# Reading a Nanobody Interface: Questions on a DUF6877 Family Protein

The target is a DUF6877 family protein from Clostridium, and the sequence shown may be only one domain of it. The binder is a nanobody, a single antibody domain that meets its target mainly through three loops, CDR1, CDR2 and CDR3. Every structure and outcome described here comes from computation, not from a laboratory measurement.

Target sequence: MNKQEKIIQIENIDDLINYSDRVPTVILQDVEKRIGDYLAMGGSYNDPYLKQQFRFINNYFKRYGITEK

Starting nanobody sequence: EVQLVESGGGLVQAGGSLRLSCVASGIDSNLYAMAWYRQPPGNERDWVATIFLSSKYYADSVKGRFTVSRDNAKNTLYLQMNSLEPEDTATYYCWDYKNKIWGQGTLVTVSS

Predicted structure:
Amino acid sequence: MNKQEKIIQIENIDDLINYSDRVPTVILQDVEKRIGDYLAMGGSYNDPYLKQQFRFINNYFKRYGITEK
Amino acid sequence: EVQLVESGGGLVQAGGSLRLSCVASGIDSNLYAMAWYRQPPGNERDWVATIFLSSKYYADSVKGRFTVSRDNAKNTLYLQMNSLEPEDTATYYCWDYKNKIWGQGTLVTVSS
Repeated sequence: MNKQEKIIQIENIDDLINYSDRVPTVILQDVEKRIGDYLAMGGSYNDPYLKQQFRFINNYFKRYGITEK
Repeated sequence: EVQLVESGGGLVQAGGSLRLSCVASGIDSNLYAMAWYRQPPGNERDWVATIFLSSKYYADSVKGRFTVSRDNAKNTLYLQMNSLEPEDTATYYCWDYKNKIWGQGTLVTVSS
């Protein structure tokens, strides 16, 4: 058992989609709303603004040791 | 490459209903971040609805009448349009936020 698992990092919307089931509902709902509002107003899928939204999720993953498993 | 093909448009009387479909294909296609737009004759494209993950967003002019939805098994985005009004007459387009592509459009004409 020497293989070390990585903490999940959300770097883009694709990552958020792939790992959304690992995010607590209250955090996911907030981030989802912020990103969805941005897109609905004509925002870009790859905009650097989105990095701030992922930080909330990534801080949770780091704090609680959530890995890709 | 990603392709979007809309269908389901046509002529309908005011008060009627239509369901539009947008079939996505391609190696990088997904339906989690998608939108519907419409372009009335002689006007610019207007935002109609957005779907992101489980959240749905609507322009004020269509709230309560239109519903956006997604069927991942069929790789298809839908727009259910109820209580149609002549002002809903337009060419309807789906938009893929990730790939920045439009479909070809499907014409909806609502007669009084």

Residue numbers run sequentially along each chain, not by an antibody numbering scheme.

The site on the target is mostly helical. It offers a greasy patch (Ile13, Leu16, Ile17, Ile35, Leu39, Ala40), acidic residues around it (Asp14, Glu32, Asp37), and a loop carrying Gly43, Ser44 and Tyr45. In the starting model, the binder's Phe52 in CDR2 sits on much of the greasy patch, with Leu53 beside it. The binder's Ser54 and Ser55 hydrogen-bond to the target's Glu32. From CDR3, the binder's Tyr97 reaches Leu39 and Tyr45, while Lys98 pairs with Asp14. This starting nanobody is the first template. Each candidate below is compared with the template of the moment and replaces it only if it is predicted to be better.

1. Verdict on Leu53→Phe + Tyr97→Met? Detrimental, by a large predicted margin, so the template stays. In the template, the binder's Leu53 (CDR2) packs against the target's Leu16, Ile17 and Glu32. Its Tyr97 (CDR3) packs on Leu39 and Tyr45, and its side chain hydrogen-bonds to the backbone of Leu39. With both swaps the model finds no pose it can trust, so the new contacts cannot be read. Methionine has no hydroxyl to replace tyrosine's hydrogen bond, which may contribute, but the two swaps are not separated here.

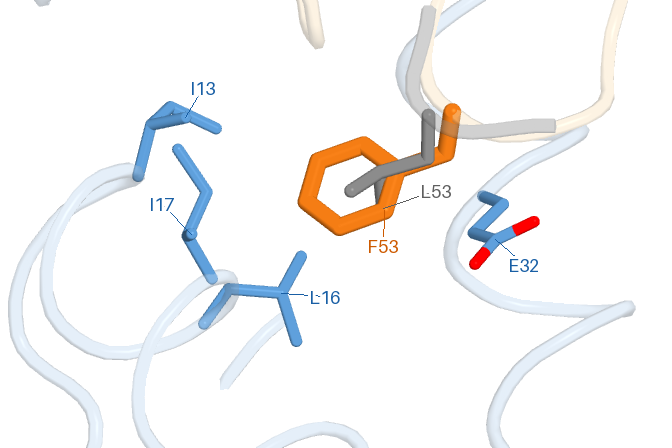
Close-up of Leu53→Phe, with the old side chain in gray, the new one in orange and the target's Ile13, Leu16, Ile17 and Glu32 in blue. These views use one predicted model apiece and draw its polar contacts as dashes; only those that persist from model to model count as bonds in the text.

2. State whether Ser29→Val is favourable or unfavourable for binding. Unfavourable, and the predicted drop is large; the template is kept. Residue 29 lies in the binder's CDR1, where the serine makes no steady contact with the target. The valine version yields no reliable pose. The contacts offer no explanation, which is a useful warning: a residue that does not touch the target can still matter to the prediction.

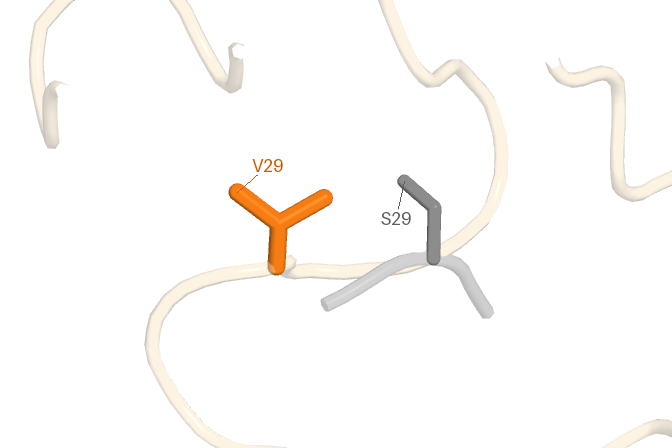
Close-up of Ser29→Val, laid onto the template's pose, with no target residue close enough to be drawn.

3. How does Phe52→Tyr change affinity for the target? It probably lowers it a great deal, and the template stands. The binder's Phe52, in CDR2, packs against six target residues: Ile13, Leu16, Glu32, Ile35, Gly36 and Leu39. Tyrosine keeps the aromatic ring and adds one hydroxyl, yet the model no longer settles on a dependable pose. A likely reason is that the added polar group is poorly suited to such mostly nonpolar surroundings.

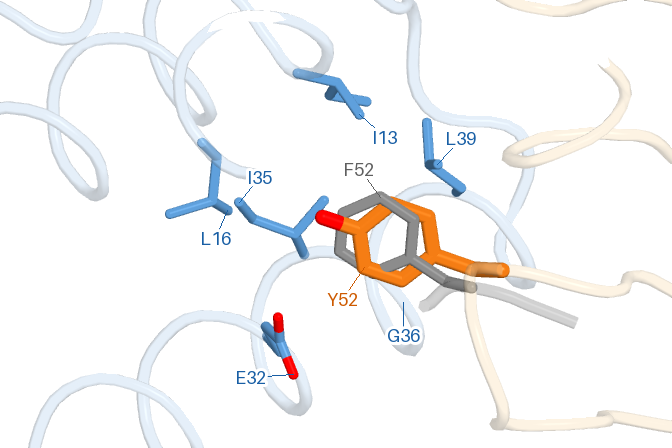
Close-up of Phe52→Tyr, with the target's Ile13, Leu16, Glu32, Ile35, Gly36 and Leu39.

4. Verdict on Asp28→Thr + Tyr32→Asp + Leu53→Arg? Beneficial, according to the prediction, and all three swaps enter the template. Residue 28 (CDR1) has no steady target contact before or after. Residue 32 (CDR1) packs on the target's Ile17 both as tyrosine and as aspartate. The clearest change is in CDR2: the new Arg53 gives up Leu16 but keeps Ile17 and Glu32, forming a salt bridge with Glu32 and a hydrogen bond to Ser20. Elsewhere, the binder's Tyr57 gains a hydrogen bond to the backbone of Lys33, while Phe52 loses Leu16 and the side chains of Ser54 and Ser55 lose their hydrogen bonds to Glu32. Placing a positive charge beside Glu32 plausibly helps, though the three swaps arrive together and the credit cannot be divided.

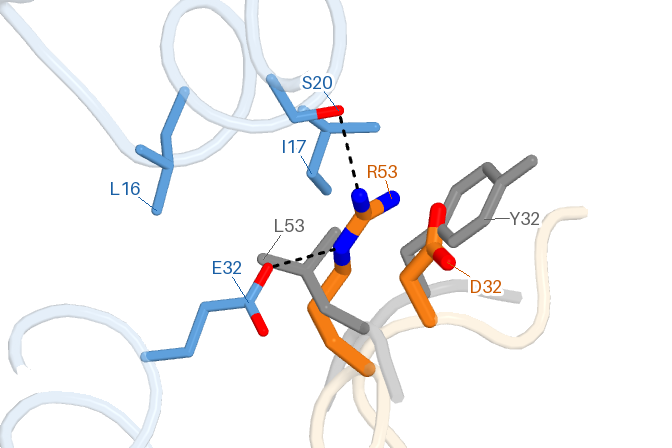
Close-up of Leu53→Arg and Tyr32→Asp, with the target's Leu16, Ile17, Ser20 and Glu32.

5. State whether Tyr57→Leu + Lys98→His is favourable or unfavourable for binding. Unfavourable, with a large predicted loss, so neither swap is carried forward. The binder's Tyr57 (CDR2) packs on the target's Gly36, Asp37 and Ala40 and hydrogen-bonds to the backbone of Lys33. Its Lys98 (CDR3) packs on Tyr45 and forms a salt bridge with Asp14. No credible pose emerges for the double swap. Leucine cannot hydrogen-bond through its side chain, and that may be part of the trouble, but either swap could be responsible.

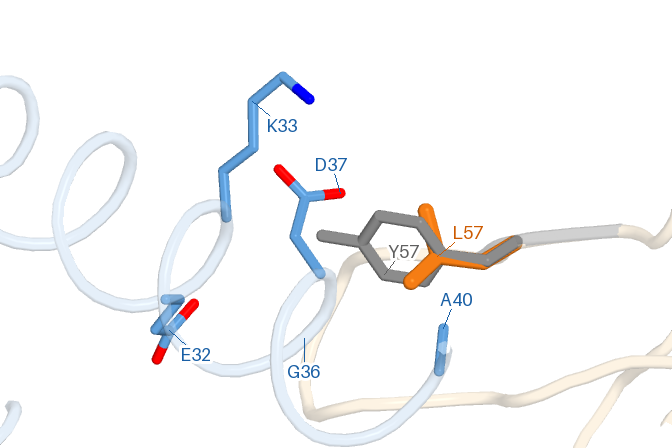
Close-up of Tyr57→Leu, laid onto the template's pose, with the target's Glu32, Lys33, Gly36, Asp37 and Ala40.

6. How does Asn30→Arg + Lys100→Glu change affinity for the target? It probably raises it, and both swaps join the template. Residue 30, in the binder's CDR1, goes from no steady contact to a light brush against the target's Ile17 and Asn18. Residue 100, in CDR3, grazes Ser44 both as lysine and as glutamate. Contacts this slight do not account for the gain, and nothing here shows which swap matters more.

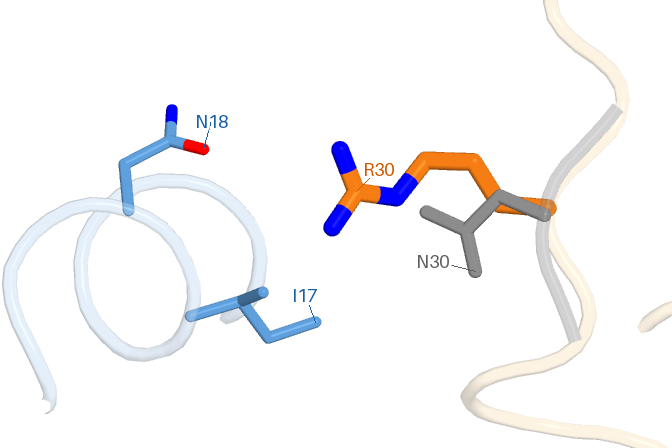
Close-up of Asn30→Arg, with the target's Ile17 and Asn18.

7. Verdict on Tyr57→Thr? Beneficial, as modelled, and the threonine is carried forward. This is a single swap, so the predicted gain belongs to it. The binder's Tyr57 had packed on the target's Gly36, Asp37 and Ala40 and hydrogen-bonded to the backbone of Lys33. Thr57 keeps only the packing on Ala40 but hydrogen-bonds to Asp37. Nearby, Phe52 regains Leu16, and Ser54 hydrogen-bonds to Glu32 through both its backbone and its side chain. The inference is that a small polar side chain suits this spot better than a bulky ring.

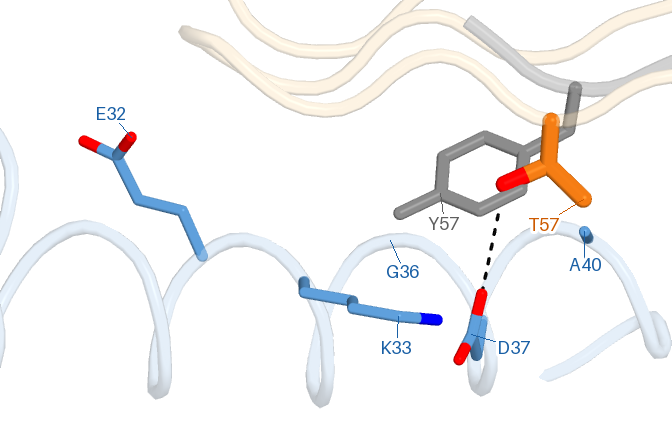
Close-up of Tyr57→Thr, with the target's Glu32, Lys33, Gly36, Asp37 and Ala40.

8. State whether Phe52→Val is favourable or unfavourable for binding. Unfavourable, and strongly so in the prediction; the template holds. Here there is a pose to inspect. The binder's Val52 still packs on the target's Ile35 and Gly36 but loses Ile13, Leu16, Glu32 and Leu39. The binder's Thr50 and Thr57 lose their packing on Ala40, and Ser54 loses its backbone hydrogen bond to Glu32. New packing by Arg53 on Ser20 and by Ser55 on Glu32 does not make up the difference. Valine is probably just too small to cover the patch that phenylalanine fills.

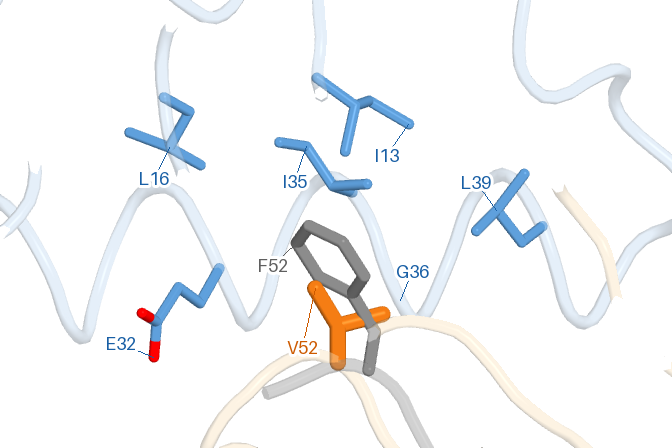
Close-up of Phe52→Val, with the target's Ile13, Leu16, Glu32, Ile35, Gly36 and Leu39.

9. How does Arg30→Lys + Arg53→Lys change affinity for the target? It probably lowers it sharply, so both arginines remain in the template. The binder's Arg30 only grazes the target's Ile17 and Asn18. Its Arg53 does much more, packing on Ile17 and Glu32, hydrogen-bonding to Ser20 and forming a salt bridge with Glu32. Lysine carries the same positive charge, yet the model gives no firm pose for the pair. Loss of charge therefore cannot be the reason, and the contacts do not reveal another or show which lysine is at fault.

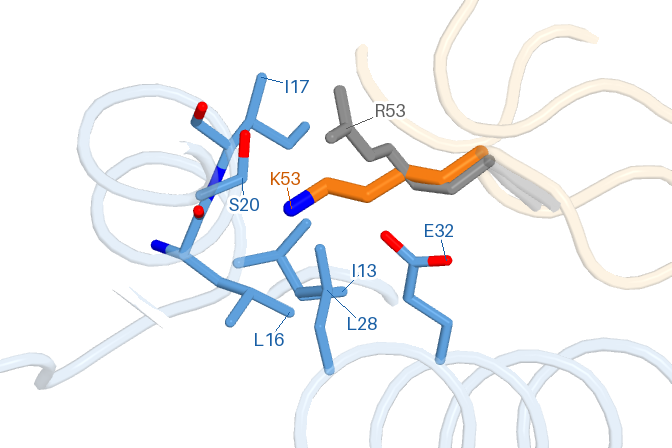
Close-up of Arg53→Lys, laid onto the template's pose, with the target's Ile13, Leu16, Ile17, Ser20, Leu28 and Glu32.

10. Verdict on Thr28→Asp + Lys56→Leu? Neutral: the predicted result is about the same, and the template does not change. Residue 28 is in the binder's CDR1 and residue 56 in its CDR2. Neither has a steady contact with the target, before or after. That fits the flat outcome, although position 29 has already shown that lack of contact does not guarantee tolerance.

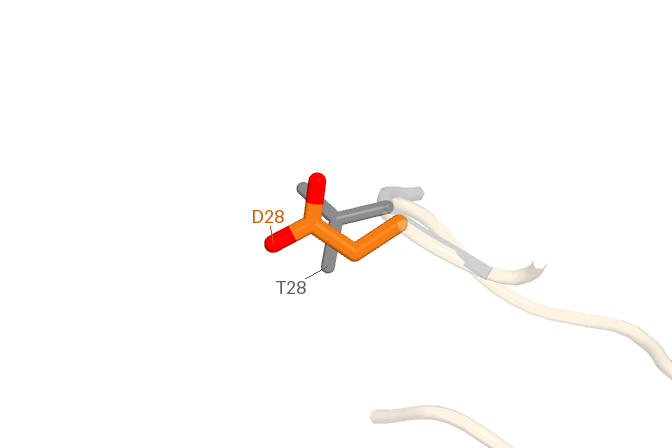
Close-up of Thr28→Asp, with no target residue close enough to be drawn.

11. State whether Asp32→Asn + Phe52→Ile + Tyr97→Phe is favourable or unfavourable for binding. Unfavourable, by a wide predicted margin, and none of the three is kept. In the template, the binder's Asp32 packs on the target's Ile17, Phe52 covers its six-residue patch, and Tyr97 holds Leu39 and Tyr45. The triple swap leaves the model without a convincing pose. Isoleucine lacks the aromatic ring of phenylalanine, a plausible contributor, but the three effects cannot be told apart.

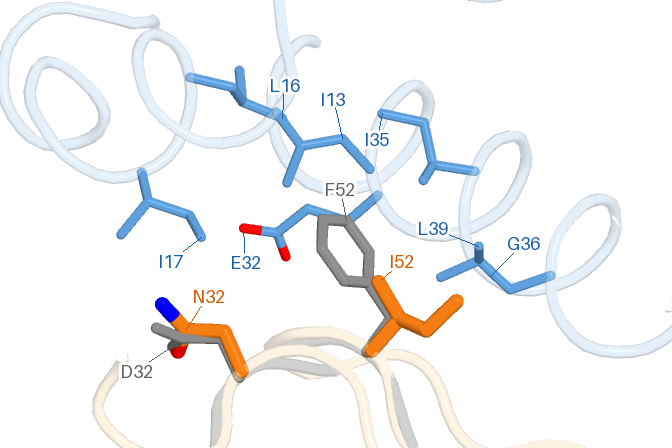
Close-up of Phe52→Ile and Asp32→Asn, laid onto the template's pose, with the target's Ile13, Leu16, Ile17, Glu32, Ile35, Gly36 and Leu39.

12. How does Asp32→Lys + Arg53→Leu + Thr57→Asp change affinity for the target? It probably leaves it about unchanged, and the template stays. The binder's Lys32 still packs on the target's Ile17. Leu53 gives up the salt bridge with Glu32, the hydrogen bond to Ser20 and the packing on Ile17, but packs on Leu16 and Glu32. Asp57 packs on Asp37 and Ala40, though its negative charge lies close to that of Asp37. Ser55 also gains packing on Glu32. Leucine's nonpolar contact may partly stand in for arginine's polar ones, but effects within the trio could also cancel.

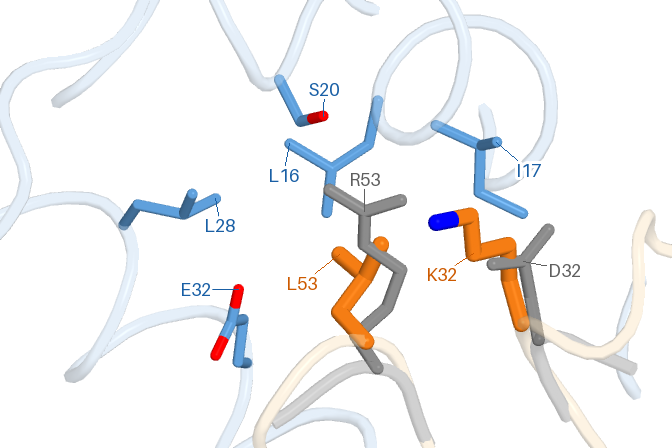
Close-up of Arg53→Leu and Asp32→Lys, with the target's Leu16, Ile17, Ser20, Leu28 and Glu32.

13. Verdict on Ser54→Ile? Detrimental, with a large predicted loss, so the serine stays. The binder's Ser54, in CDR2, hydrogen-bonds to the target's Glu32 through both backbone and side chain. Ile54 keeps the backbone bond and packs on Leu28, Gln29 and Glu32, but the whole pose shifts. The binder's Ala33 loses Tyr45, Thr50 loses Ala40, and Phe52 loses Ile13. Arg53 and Ser55 pick up backbone hydrogen bonds to Glu32, and Arg53 also packs on Ser20. A bulky nonpolar side chain probably fits poorly where a small polar one sat, so added local packing is no bargain here.

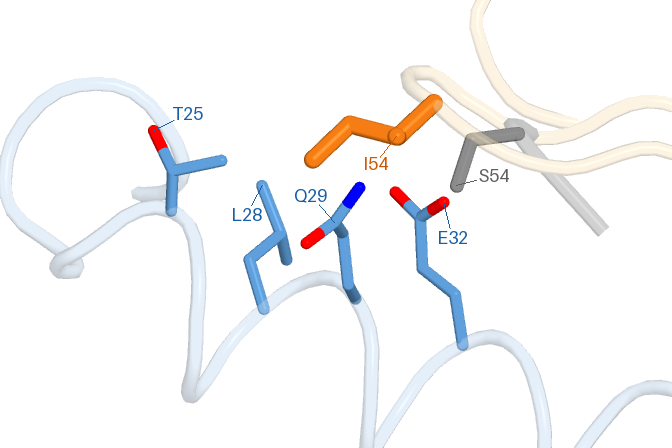
Close-up of Ser54→Ile, with the target's Thr25, Leu28, Gln29 and Glu32.

14. State whether Asp32→Pro + Arg53→Ser + Lys98→Arg is favourable or unfavourable for binding. Unfavourable, a plain predicted loss, and the template is retained. The binder's Pro32 packs on the target's Ile17 and also on Tyr45. Arg98 preserves the salt bridge with Asp14 and the packing on Tyr45, and adds a hydrogen bond to Tyr45. Ser53 hydrogen-bonds to and packs on Glu32, but loses the salt bridge along with Ile17 and Ser20. Ser54 loses its backbone hydrogen bond to Glu32. The losses gather around Glu32, but the contacts do not establish which swap is to blame.

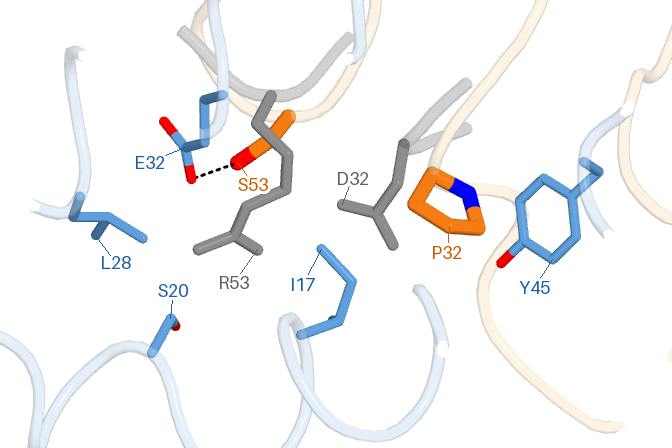
Close-up of Arg53→Ser and Asp32→Pro, with the target's Ile17, Ser20, Leu28, Glu32 and Tyr45.

15. How does Thr57→Asp change affinity for the target? It probably leaves it about the same, and the template keeps its threonine. The binder's Asp57 still packs on the target's Ala40, but the hydrogen bond to Asp37 gives way to two negative charges lying close together. Like charges would be expected to cost something, yet no clear penalty is predicted, and the contacts do not show what offsets it.

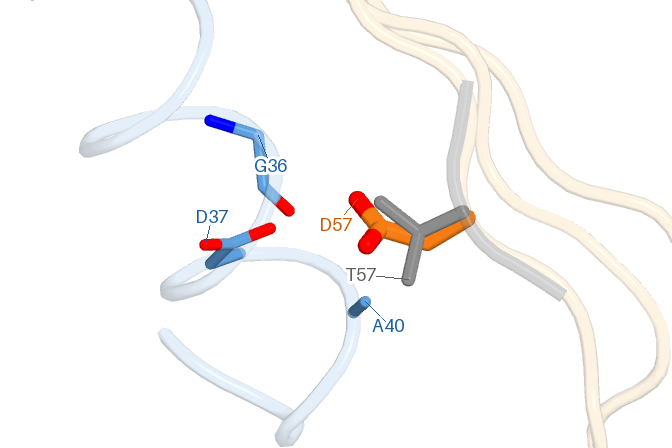
Close-up of Thr57→Asp, with the target's Gly36, Asp37 and Ala40.

16. Verdict on Phe52→Trp + Tyr97→Glu? Detrimental, again by a large predicted margin, and the template is unchanged. The swaps replace the binder's Phe52, which covers the greasy patch, and Tyr97, which holds the target's Leu39 and Tyr45. The model offers no pose worth reading. Glutamate brings a negative charge and no aromatic ring, so it is a doubtful substitute for tyrosine, but the larger tryptophan may be equally at fault.

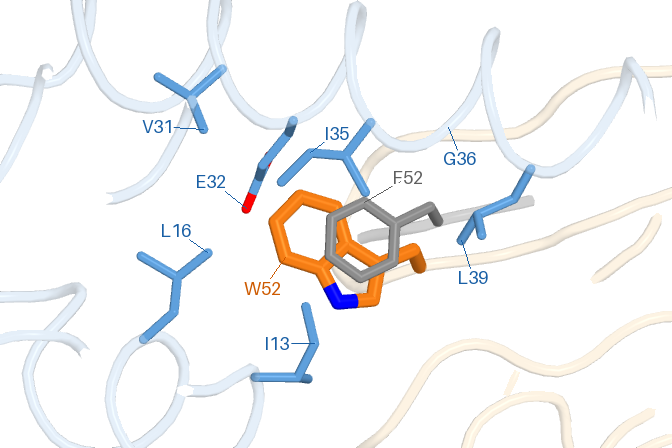
Close-up of Phe52→Trp, with the target's Ile13, Leu16, Val31, Glu32, Ile35, Gly36 and Leu39.

The best design overall is therefore the template that took in Tyr57→Thr. Relative to the start it carries Asp28→Thr, Asn30→Arg, Tyr32→Asp, Leu53→Arg, Tyr57→Thr and Lys100→Glu, and it is predicted to be far better.

Final nanobody sequence: EVQLVESGGGLVQAGGSLRLSCVASGITSRLDAMAWYRQPPGNERDWVATIFRSSKTYADSVKGRFTVSRDNAKNTLYLQMNSLEPEDTATYYCWDYKNEIWGQGTLVTVSS

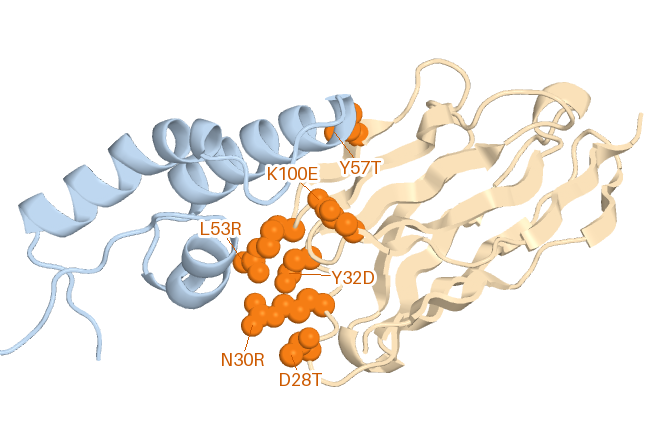
The whole final complex, with the target in pale blue, the binder in pale orange and the side chains that differ from the start as orange spheres.

What does this target want from a binder? The predictions favor a phenylalanine at binder position 52, set against the target's Ile13, Leu16, Ile35, Gly36 and Leu39. Tyrosine and valine each fail there alone, and isoleucine and tryptophan fail in company, so the position appears to need a nonpolar aromatic side chain of just that size.

Around this anchor, the predictions favor small polar side chains. Serine at 54 serves Glu32, and bulky isoleucine is best avoided. Threonine at 57 does better than tyrosine; aspartate is tolerated, while leucine appears only in a failed pair. At 53, arginine suits Glu32 and Ser20, but its benefit comes from a group of swaps. Leucine holds level in another group, so the salt bridge looks helpful rather than essential. Lysine, serine and phenylalanine there all belong to losing combinations.

In CDR3, tyrosine at 97 is worth keeping for Leu39 and Tyr45: every candidate that replaces it fares far worse, though always with another swap alongside. A positive side chain at 98 suits Asp14, but that position is never tested alone. Position 32 keeps its contact with Ile17 through several side chains, so its own preference remains unclear.

Finally, the predictions advise care with residues that seem idle. Positions 28 and 56 accept change together, while valine at 29 is costly for reasons the contacts do not show.